# Mutating a helical minibinder against glycine cleavage system H protein

The surface that this binder covered on glycine cleavage system H protein consisted of strands bearing a valine, a tyrosine and two glutamates, together with neighboring loops and a helical segment. It offered nonpolar side chains, negative charges and exposed backbone close together.

Target sequence: MRSASQPSSLPTIPRRADPKETTVYPDDLKYTTEHEWVRSPGEAEGSVRIGITHFAQDALGDIVYVSLPSVGDQVTAGDTCGELESTKSVSDIYAPLTGEVVARNDALDATPELVNNDPYAAGWLFEIVPADAGAVDGLLDSATYQSGLEG

Starting binder, 69 residues: SLEESRHELIRVFRKLLRALREGEMGKEEVMRELEEFYEEKVPEMESEEEAEKLRRLFKRLRRFLMRQR

Predicted starting complex, target first:
Amino acid sequence: MRSASQPSSLPTIPRRADPKETTVYPDDLKYTTEHEWVRSPGEAEGSVRIGITHFAQDALGDIVYVSLPSVGDQVTAGDTCGELESTKSVSDIYAPLTGEVVARNDALDATPELVNNDPYAAGWLFEIVPADAGAVDGLLDSATYQSGLEG
Amino acid sequence: SLEESRHELIRVFRKLLRALREGEMGKEEVMRELEEFYEEKVPEMESEEEAEKLRRLFKRLRRFLMRQR
Repeated sequence: MRSASQPSSLPTIPRRADPKETTVYPDDLKYTTEHEWVRSPGEAEGSVRIGITHFAQDALGDIVYVSLPSVGDQVTAGDTCGELESTKSVSDIYAPLTGEVVARNDALDATPELVNNDPYAAGWLFEIVPADAGAVDGLLDSATYQSGLEG
Repeated sequence: SLEESRHELIRVFRKLLRALREGEMGKEEVMRELEEFYEEKVPEMESEEEAEKLRRLFKRLRRFLMRQR
């Protein structure tokens, strides 16, 4: 019997397409090749919510610090806009879409491990109002994102 | 600056964590070294808000080291 610890399943290479990956990479999100997820709509009016995927937090290890853009900042798709510091390394956060930052997860100041423990919910990073509302449709769906993880 | 001091504190922390895991330093020694570095950086903060942010980071890193085996 194989026990998979939820929700931080290992980045083990599945020997076949593993049905558990749909619970690890929700179908209702969009994704980037930089291992970010985008939920549309976000909580703020006109916004989308952004975080990192299970793969990213697992590869980084324990997050000890999160640097996020400030509310009111403009971000440009593909540019760095923050960083994640783990026990192992530093990783940049790339803006998945161009827009204005309208919310950030201030809980991460005290509890950055939420990024590891609950990446798709309590571990969210920030929200933006996209400059182009249709741009979210150009991001990867879950199946395509997962295909990229396999190589 | 806070950003610079934050990066330096985390860099020191990573070195100490590695030394602890490899058995090159004991837990009390790594905790002392981290605290000493932190205390050198606090006076460089330009506001009480910055000092508090650095202190929260230090406490988190210290807690992480305390939990190591």

All structures and binding effects described here were computed rather than measured, so however plausible, they remain predictions.

In the starting model, binder helix 1 presented R6, H7, I10, F13, R14 and L17 to target Y65 and the stretch from E83 to S89. Binder helix 3 brought L57, R60, L61 and F64 to the area around target V64. Each mutant was made from, and compared with, the best design so far, called the incumbent. All mutations were in the binder.

## R6->A + R14->E + F64->L

The R6->A + R14->E + F64->L mutant was expected to bind less tightly than the incumbent. Binder R6 had hydrogen-bonded to target Y65, binder R14 had formed a salt bridge with target E85, and binder F64 had rested against target D62 and T87. The mutant could not be placed reliably. Repulsion between the new glutamate and target E85 was plausible, but the three effects could not be separated.

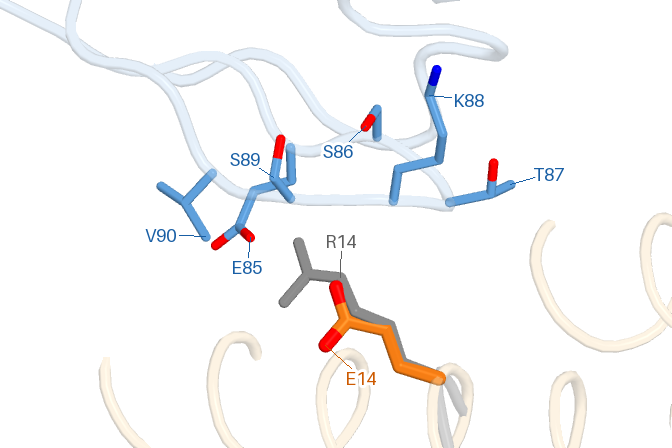
R14->E is overlaid on the earlier design's pose near target E85 through V90, with the old side chain gray, the new one orange and target residues blue. The close-ups each come from a single predicted structure, whose polar contacts are dashed; some don't hold up in repeat predictions, and the text doesn't count them.

## L17->Q

L17->Q yielded a binder predicted to grip the target about as firmly as the incumbent. The helix 1 leucine had leaned on target T87, which glutamine only grazed. Elsewhere, binder L57 gained contact with target V64, while binder R14 lost its salt bridge to target E85. These changes may have offset one another, and the starting design was retained.

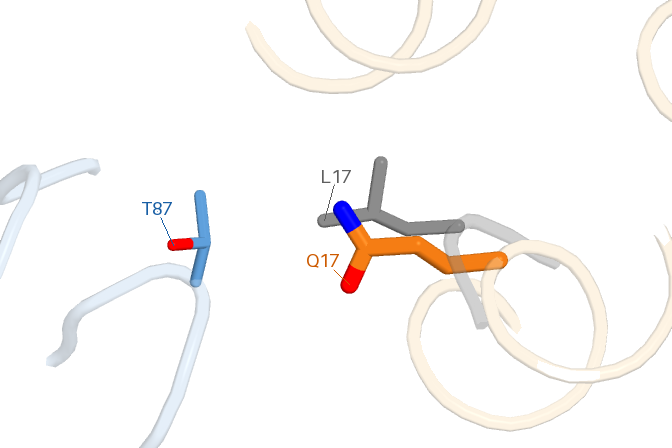
L17->Q is shown beside target T87.

## R6->T + F13->S + L57->W

Together, R6->T + F13->S + L57->W made predicted binding worse. Binder R6 and L57, on different helices, had both touched target Y65, and binder F13 had covered target T87. No dependable arrangement emerged for the mutant. The two shorter side chains might have left gaps, or tryptophan might have crowded the tyrosine, but no single cause was isolated.

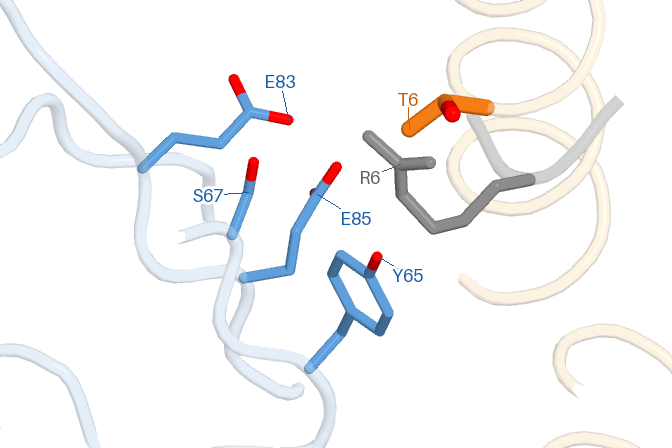
R6->T is overlaid on the earlier design's pose near target Y65, S67, E83 and E85.

## E3->R

The effect of E3->R was to raise predicted affinity. The glutamate, near the start of helix 1, had made no persistent contact, whereas arginine formed a salt bridge with target E83. A long, positive side chain probably suited this acidic patch better than a negative one. The mutant became the incumbent, and R3 was carried forward.

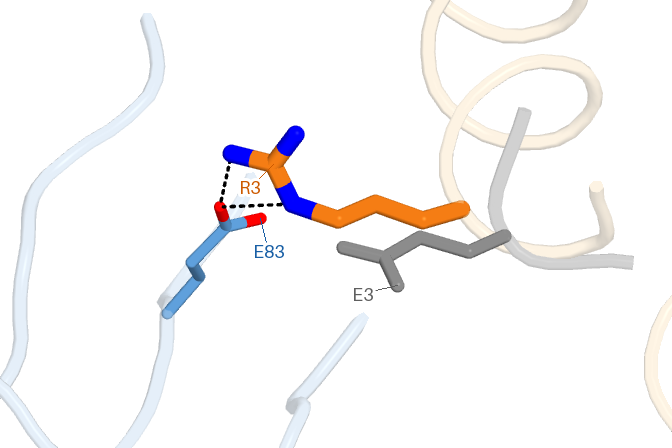
E3->R is shown beside target E83.

## F64->T

With F64->T, the binder's modelled hold on the target loosened greatly. The phenylalanine on helix 3 had lain against target D62 and T87, and without it the binder's position was uncertain. Threonine was probably too small to span those two target loops, and its branched side chain is also less favorable in a helix.

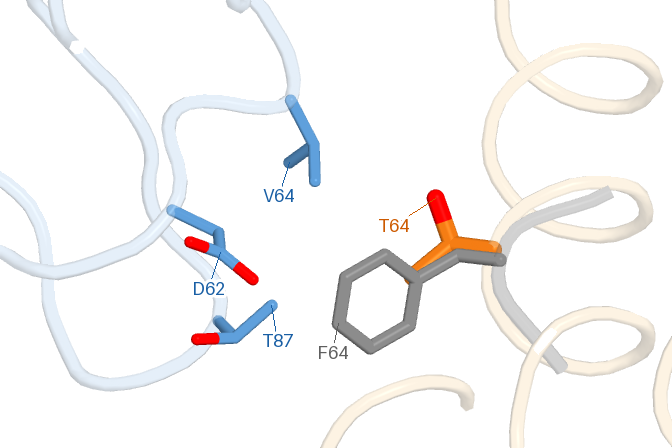
F64->T is shown with target D62, V64 and T87.

## F64->P

The computed affinity of the F64->P mutant declined sharply relative to the incumbent. The ring that had met target D62 and T87 was again removed, and no trustworthy complex resulted. Proline lacks the backbone amide hydrogen used in helical hydrogen bonding, so it may also have distorted helix 3.

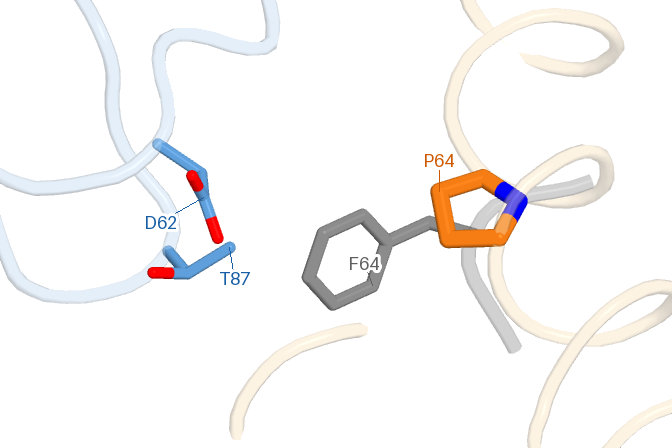
F64->P is overlaid on the earlier design's pose near target D62 and T87.

## R14->Q

The R14->Q mutant was expected to bind far less tightly than the incumbent. From helix 1, the arginine had paired with target E85, hydrogen-bonded to the backbone of target S86 and S89, and lain along target T87, K88 and S89. The mutant's contacts could not be established. Glutamine can donate hydrogen bonds, but presumably lacked the reach and charge to sustain this network.

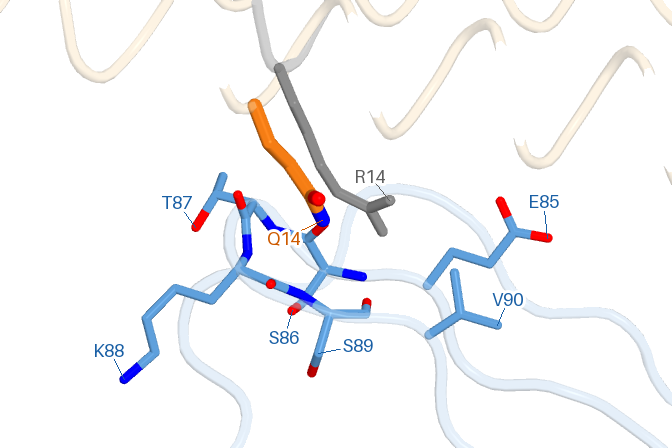
R14->Q is shown with target E85 through V90.

## R14->S

R14->S yielded a binder predicted to grip much less firmly than the incumbent. No well-defined binding geometry was found. Serine kept the position polar, but its hydroxyl sits close to the helix and probably could not reach target E85 or the loop backbone that arginine had engaged.

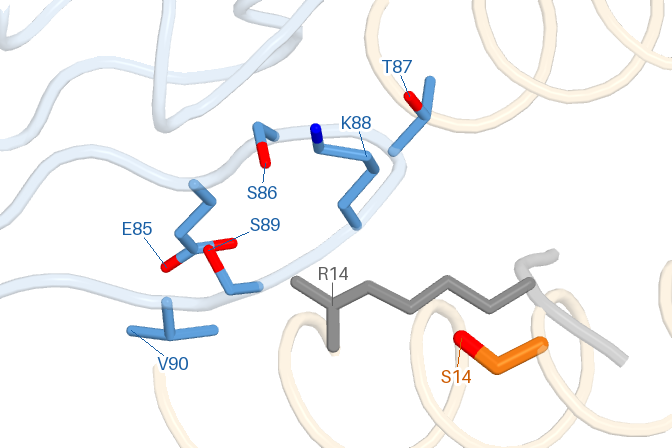
R14->S is drawn alongside target E85 through V90.

## R14->G

R14->G made predicted binding far worse. Glycine removed the entire side chain that had engaged target E85 through S89, and the complex was left unresolved. Added flexibility may have weakened helix 1, although the similar results with glutamine and serine suggested that losing arginine was explanation enough.

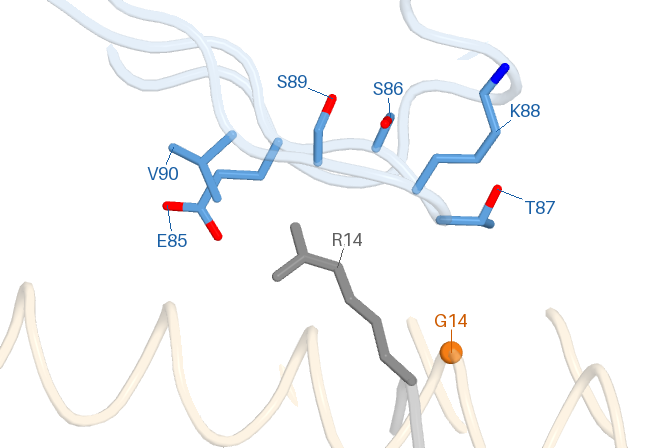
R14->G appears beside target E85 through V90.

## F13->V

The effect of F13->V was to lower predicted affinity. The helix 1 phenylalanine had contacted target T87, and the valine mutant had no reliable placement. Since valine is also hydrophobic, the result suggested that this position needed the size or flat face of the ring as well.

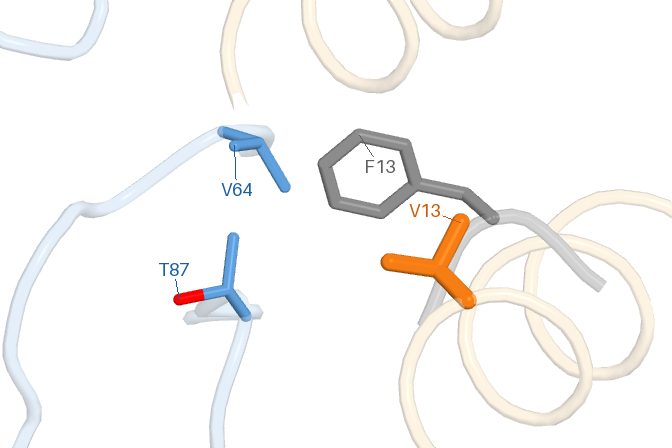
F13->V is shown with target V64 and T87.

## R14->H + R60->Y + R63->L

With R14->H + R60->Y + R63->L, the modelled hold loosened greatly. On helix 3, binder R60 had touched target V64 and P112, hydrogen-bonded to the backbone of target A110 and paired with target E113, while binder R63 had no lasting partner. The new contacts were uncertain. Replacing binder R14 with a shorter, mostly neutral histidine fitted the earlier losses at that position, but this mutant could not apportion the effect.

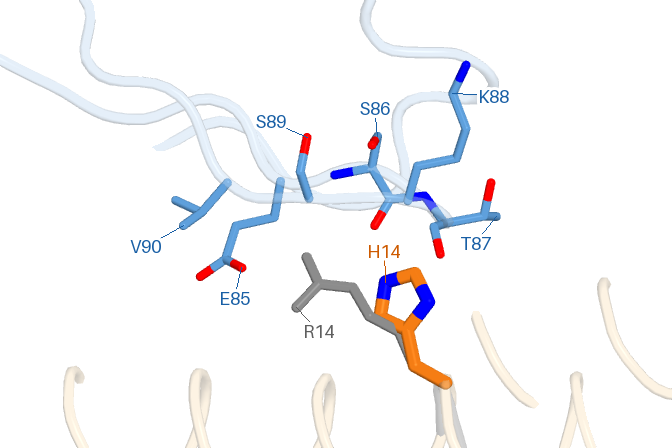
R14->H is overlaid on the earlier design's pose near target E85 through V90.

## R6->W

The computed affinity of the R6->W mutant declined steeply relative to the incumbent. In the incumbent, this helix 1 arginine lay against target Y65 and formed salt bridges with target E83 and E85. The mutant settled into no convincing orientation. Tryptophan could in principle stack on a tyrosine, but it offered the glutamates no charge and may have been too bulky.

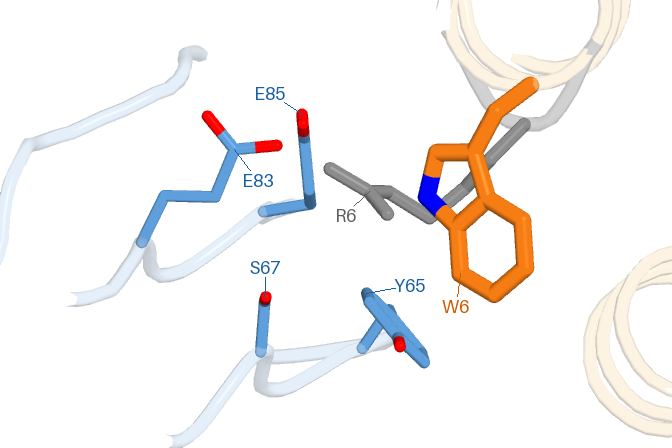
R6->W is shown with target Y65, S67, E83 and E85.

## I10->A

The I10->A mutant was expected to bind much less tightly than the incumbent. The isoleucine, between binder R6 and R14 on the same face of helix 1, had pressed against target E85. The mutant's interface could not be defined. Because alanine favors helices, lost nonpolar bulk was a likelier explanation than a disrupted helix.

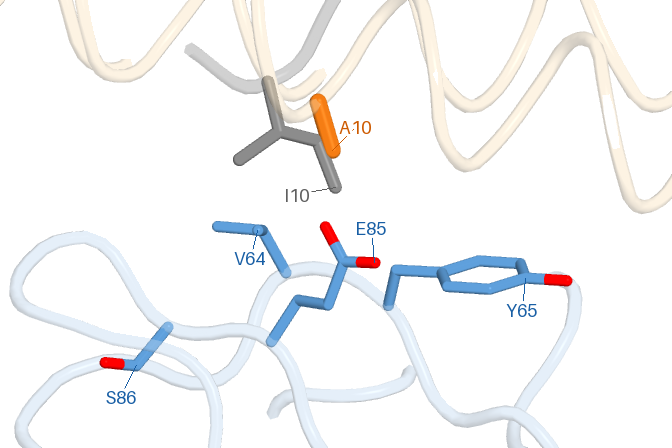
I10->A is shown with target V64, Y65, E85 and S86.

## F13->H + L57->V + R60->Y

F13->H + L57->V + R60->Y yielded a binder predicted to grip far less firmly than the incumbent. The original residues had contacted target T87, Y65 and the patch around V64 and P112, respectively, and their replacements could not be positioned with confidence. A more polar ring at 13 or a shorter side chain at 57 might have weakened packing, but the individual effects remained unknown.

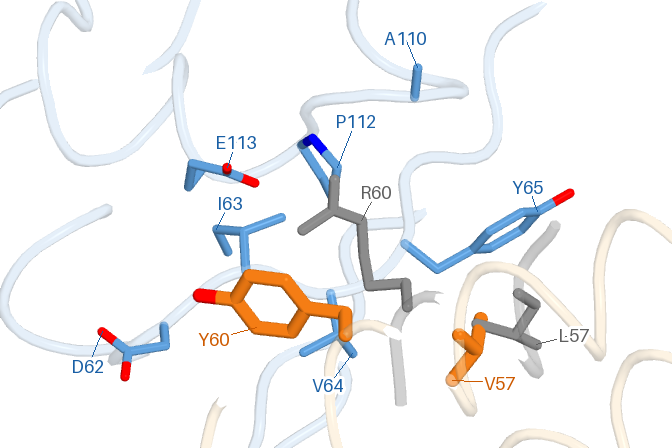
R60->Y and L57->V are shown with target residues including V64, Y65, P112 and E113.

## I10->K

I10->K made predicted binding much worse. Although the isoleucine had touched target E85, offering that glutamate a positive partner produced no credible complex. Lysine may have been costly to bury, especially between binder R6 and R14. Together with the alanine result, this suggested a need for hydrophobic bulk even beside an acidic residue.

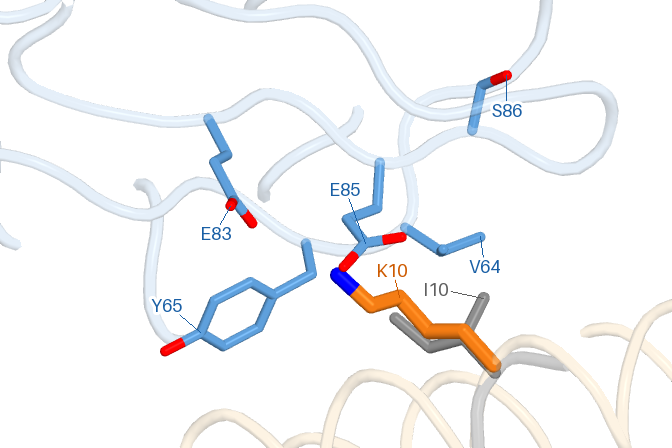
I10->K is overlaid on the earlier design's pose near target V64, Y65, E83, E85 and S86.

## R60->Y

The effect of R60->Y alone was to raise predicted affinity greatly. Tyrosine kept the contacts with target V64 and P112, gave up the backbone bond to target A110, and replaced the salt bridge to target E113 with a hydrogen bond. Its rigid ring probably fitted the valine and proline better than a flexible arginine had.

This mutant became the incumbent, carrying R3 and Y60. The same mutation had appeared in two unfavorable triple mutants, where its companions had apparently masked its value.

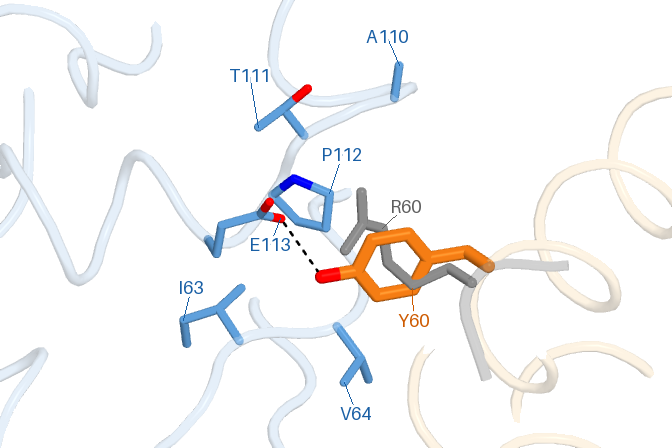
R60->Y is shown with target residues including V64, A110, P112 and E113.

## R6->G

With R6->G, the modelled hold loosened greatly relative to the new incumbent. Glycine made no stable contact where arginine had touched target Y65 and bridged target E83 and E85. Binder I10 also lost contact with target V64, as did binder R14 with target K88. The arginine therefore seemed to help seat a longer stretch of helix 1.

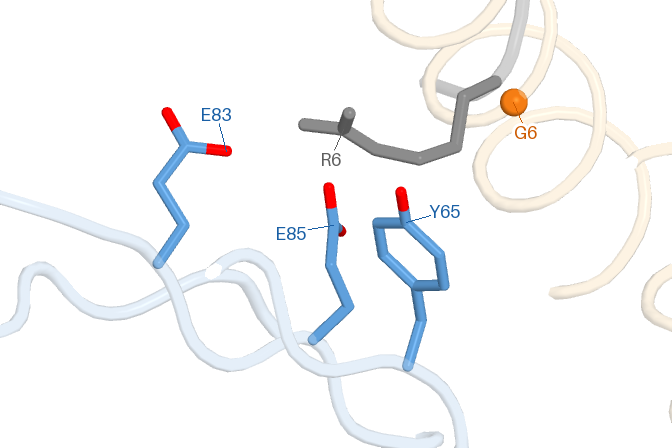
R6->G is shown with target Y65, E83 and E85.

## S5->A + R6->G + H7->R

The computed affinity of the S5->A + R6->G + H7->R mutant fell far below the incumbent's. Binder position 5 had no regular target partner before or after. At position 7, histidine's hydrogen bonds to target E83 and E85 gave way to a salt bridge with E83. Glycine again lost the contacts of binder R6, and binder I10 parted from target V64. Since R6->G alone had caused a large decline, it was probably sufficient here too.

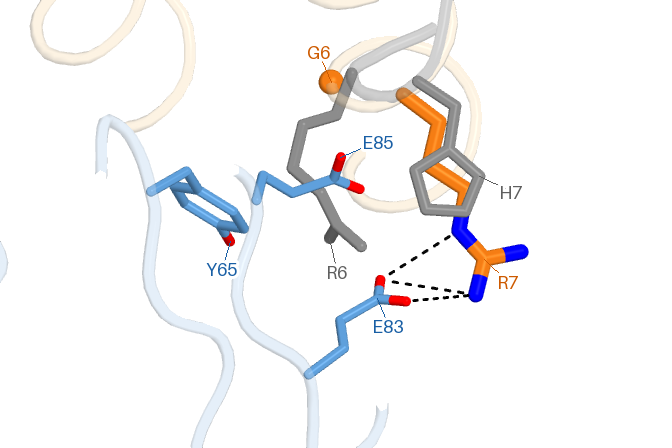
H7->R and R6->G are shown with target Y65, E83 and E85.

## H7->R + E24->A + S47->T

The H7->R + E24->A + S47->T mutant was expected to bind more tightly than the incumbent. Arginine again exchanged histidine's hydrogen bonds for a salt bridge with target E83, this time with binder R6 present. Binder positions 24 and 47 lay in loops and made no sustained target contact in either form. The salt bridge offered a visible explanation, but the loop mutations might have altered overall charge or folding, so the gain belonged to the set. All three were kept.

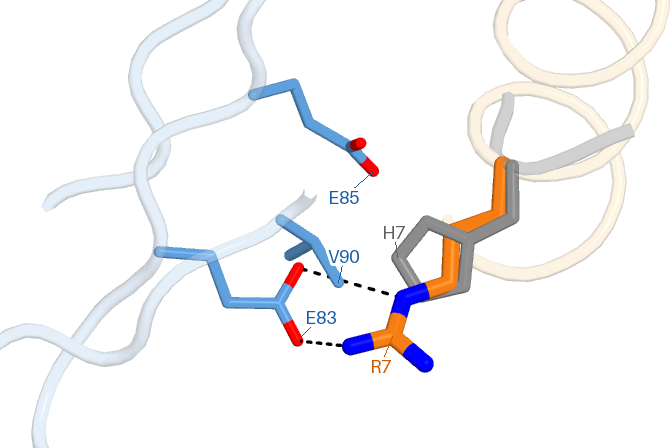
H7->R is shown with target E83, E85 and V90.

## E3->R + H7->R + E24->A + S47->T + R60->Y

The last incumbent was the best design overall. Its interface was modelled with confidence, and it was predicted to bind far better than the starting design.

Final sequence: SLRESRRELIRVFRKLLRALREGAMGKEEVMRELEEFYEEKVPEMETEEEAEKLRRLFKYLRRFLMRQR

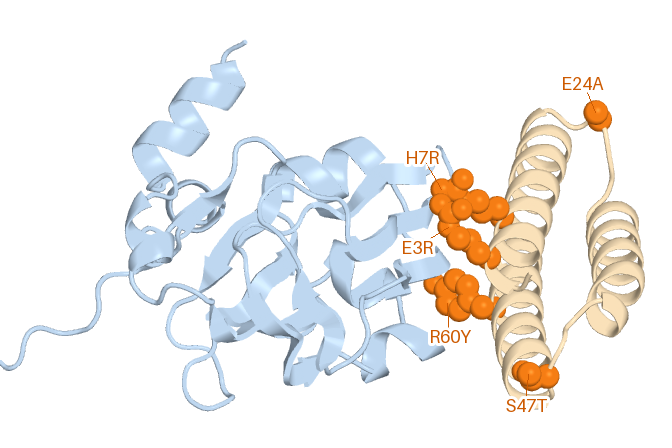
The final complex is shown with the target pale blue, the binder pale orange and the side chains that differ from the start as orange spheres.

The predictions favored a binder that met target E83 and E85 with arginines along helix 1. Binder R6 and R14 tolerated none of the replacements tried, probably because each combined charge pairing with other contacts, R6 with target Y65 and R14 with the backbone of target S86 and S89. Binder R3 added a favorable salt bridge to target E83, and R7 reached the same glutamate, although it was tested only in combination.

Alongside these charges, the models favored substantial nonpolar side chains: binder I10 against target V64, Y65 and E85, and the rings of binder F13 and F64 around target T87. Position 60 did better with tyrosine, which contacted target V64 and P112 while hydrogen-bonding to E113. Binder L57 and L61 completed the packing on target Y65 and V64, though neither was tested alone, and position 17 accepted glutamine as well as leucine.

The predictions argued against removing the arginines at binder positions 6 and 14, shrinking the side chains at 10, 13 or 64, placing a positive charge at 10, or putting proline at 64.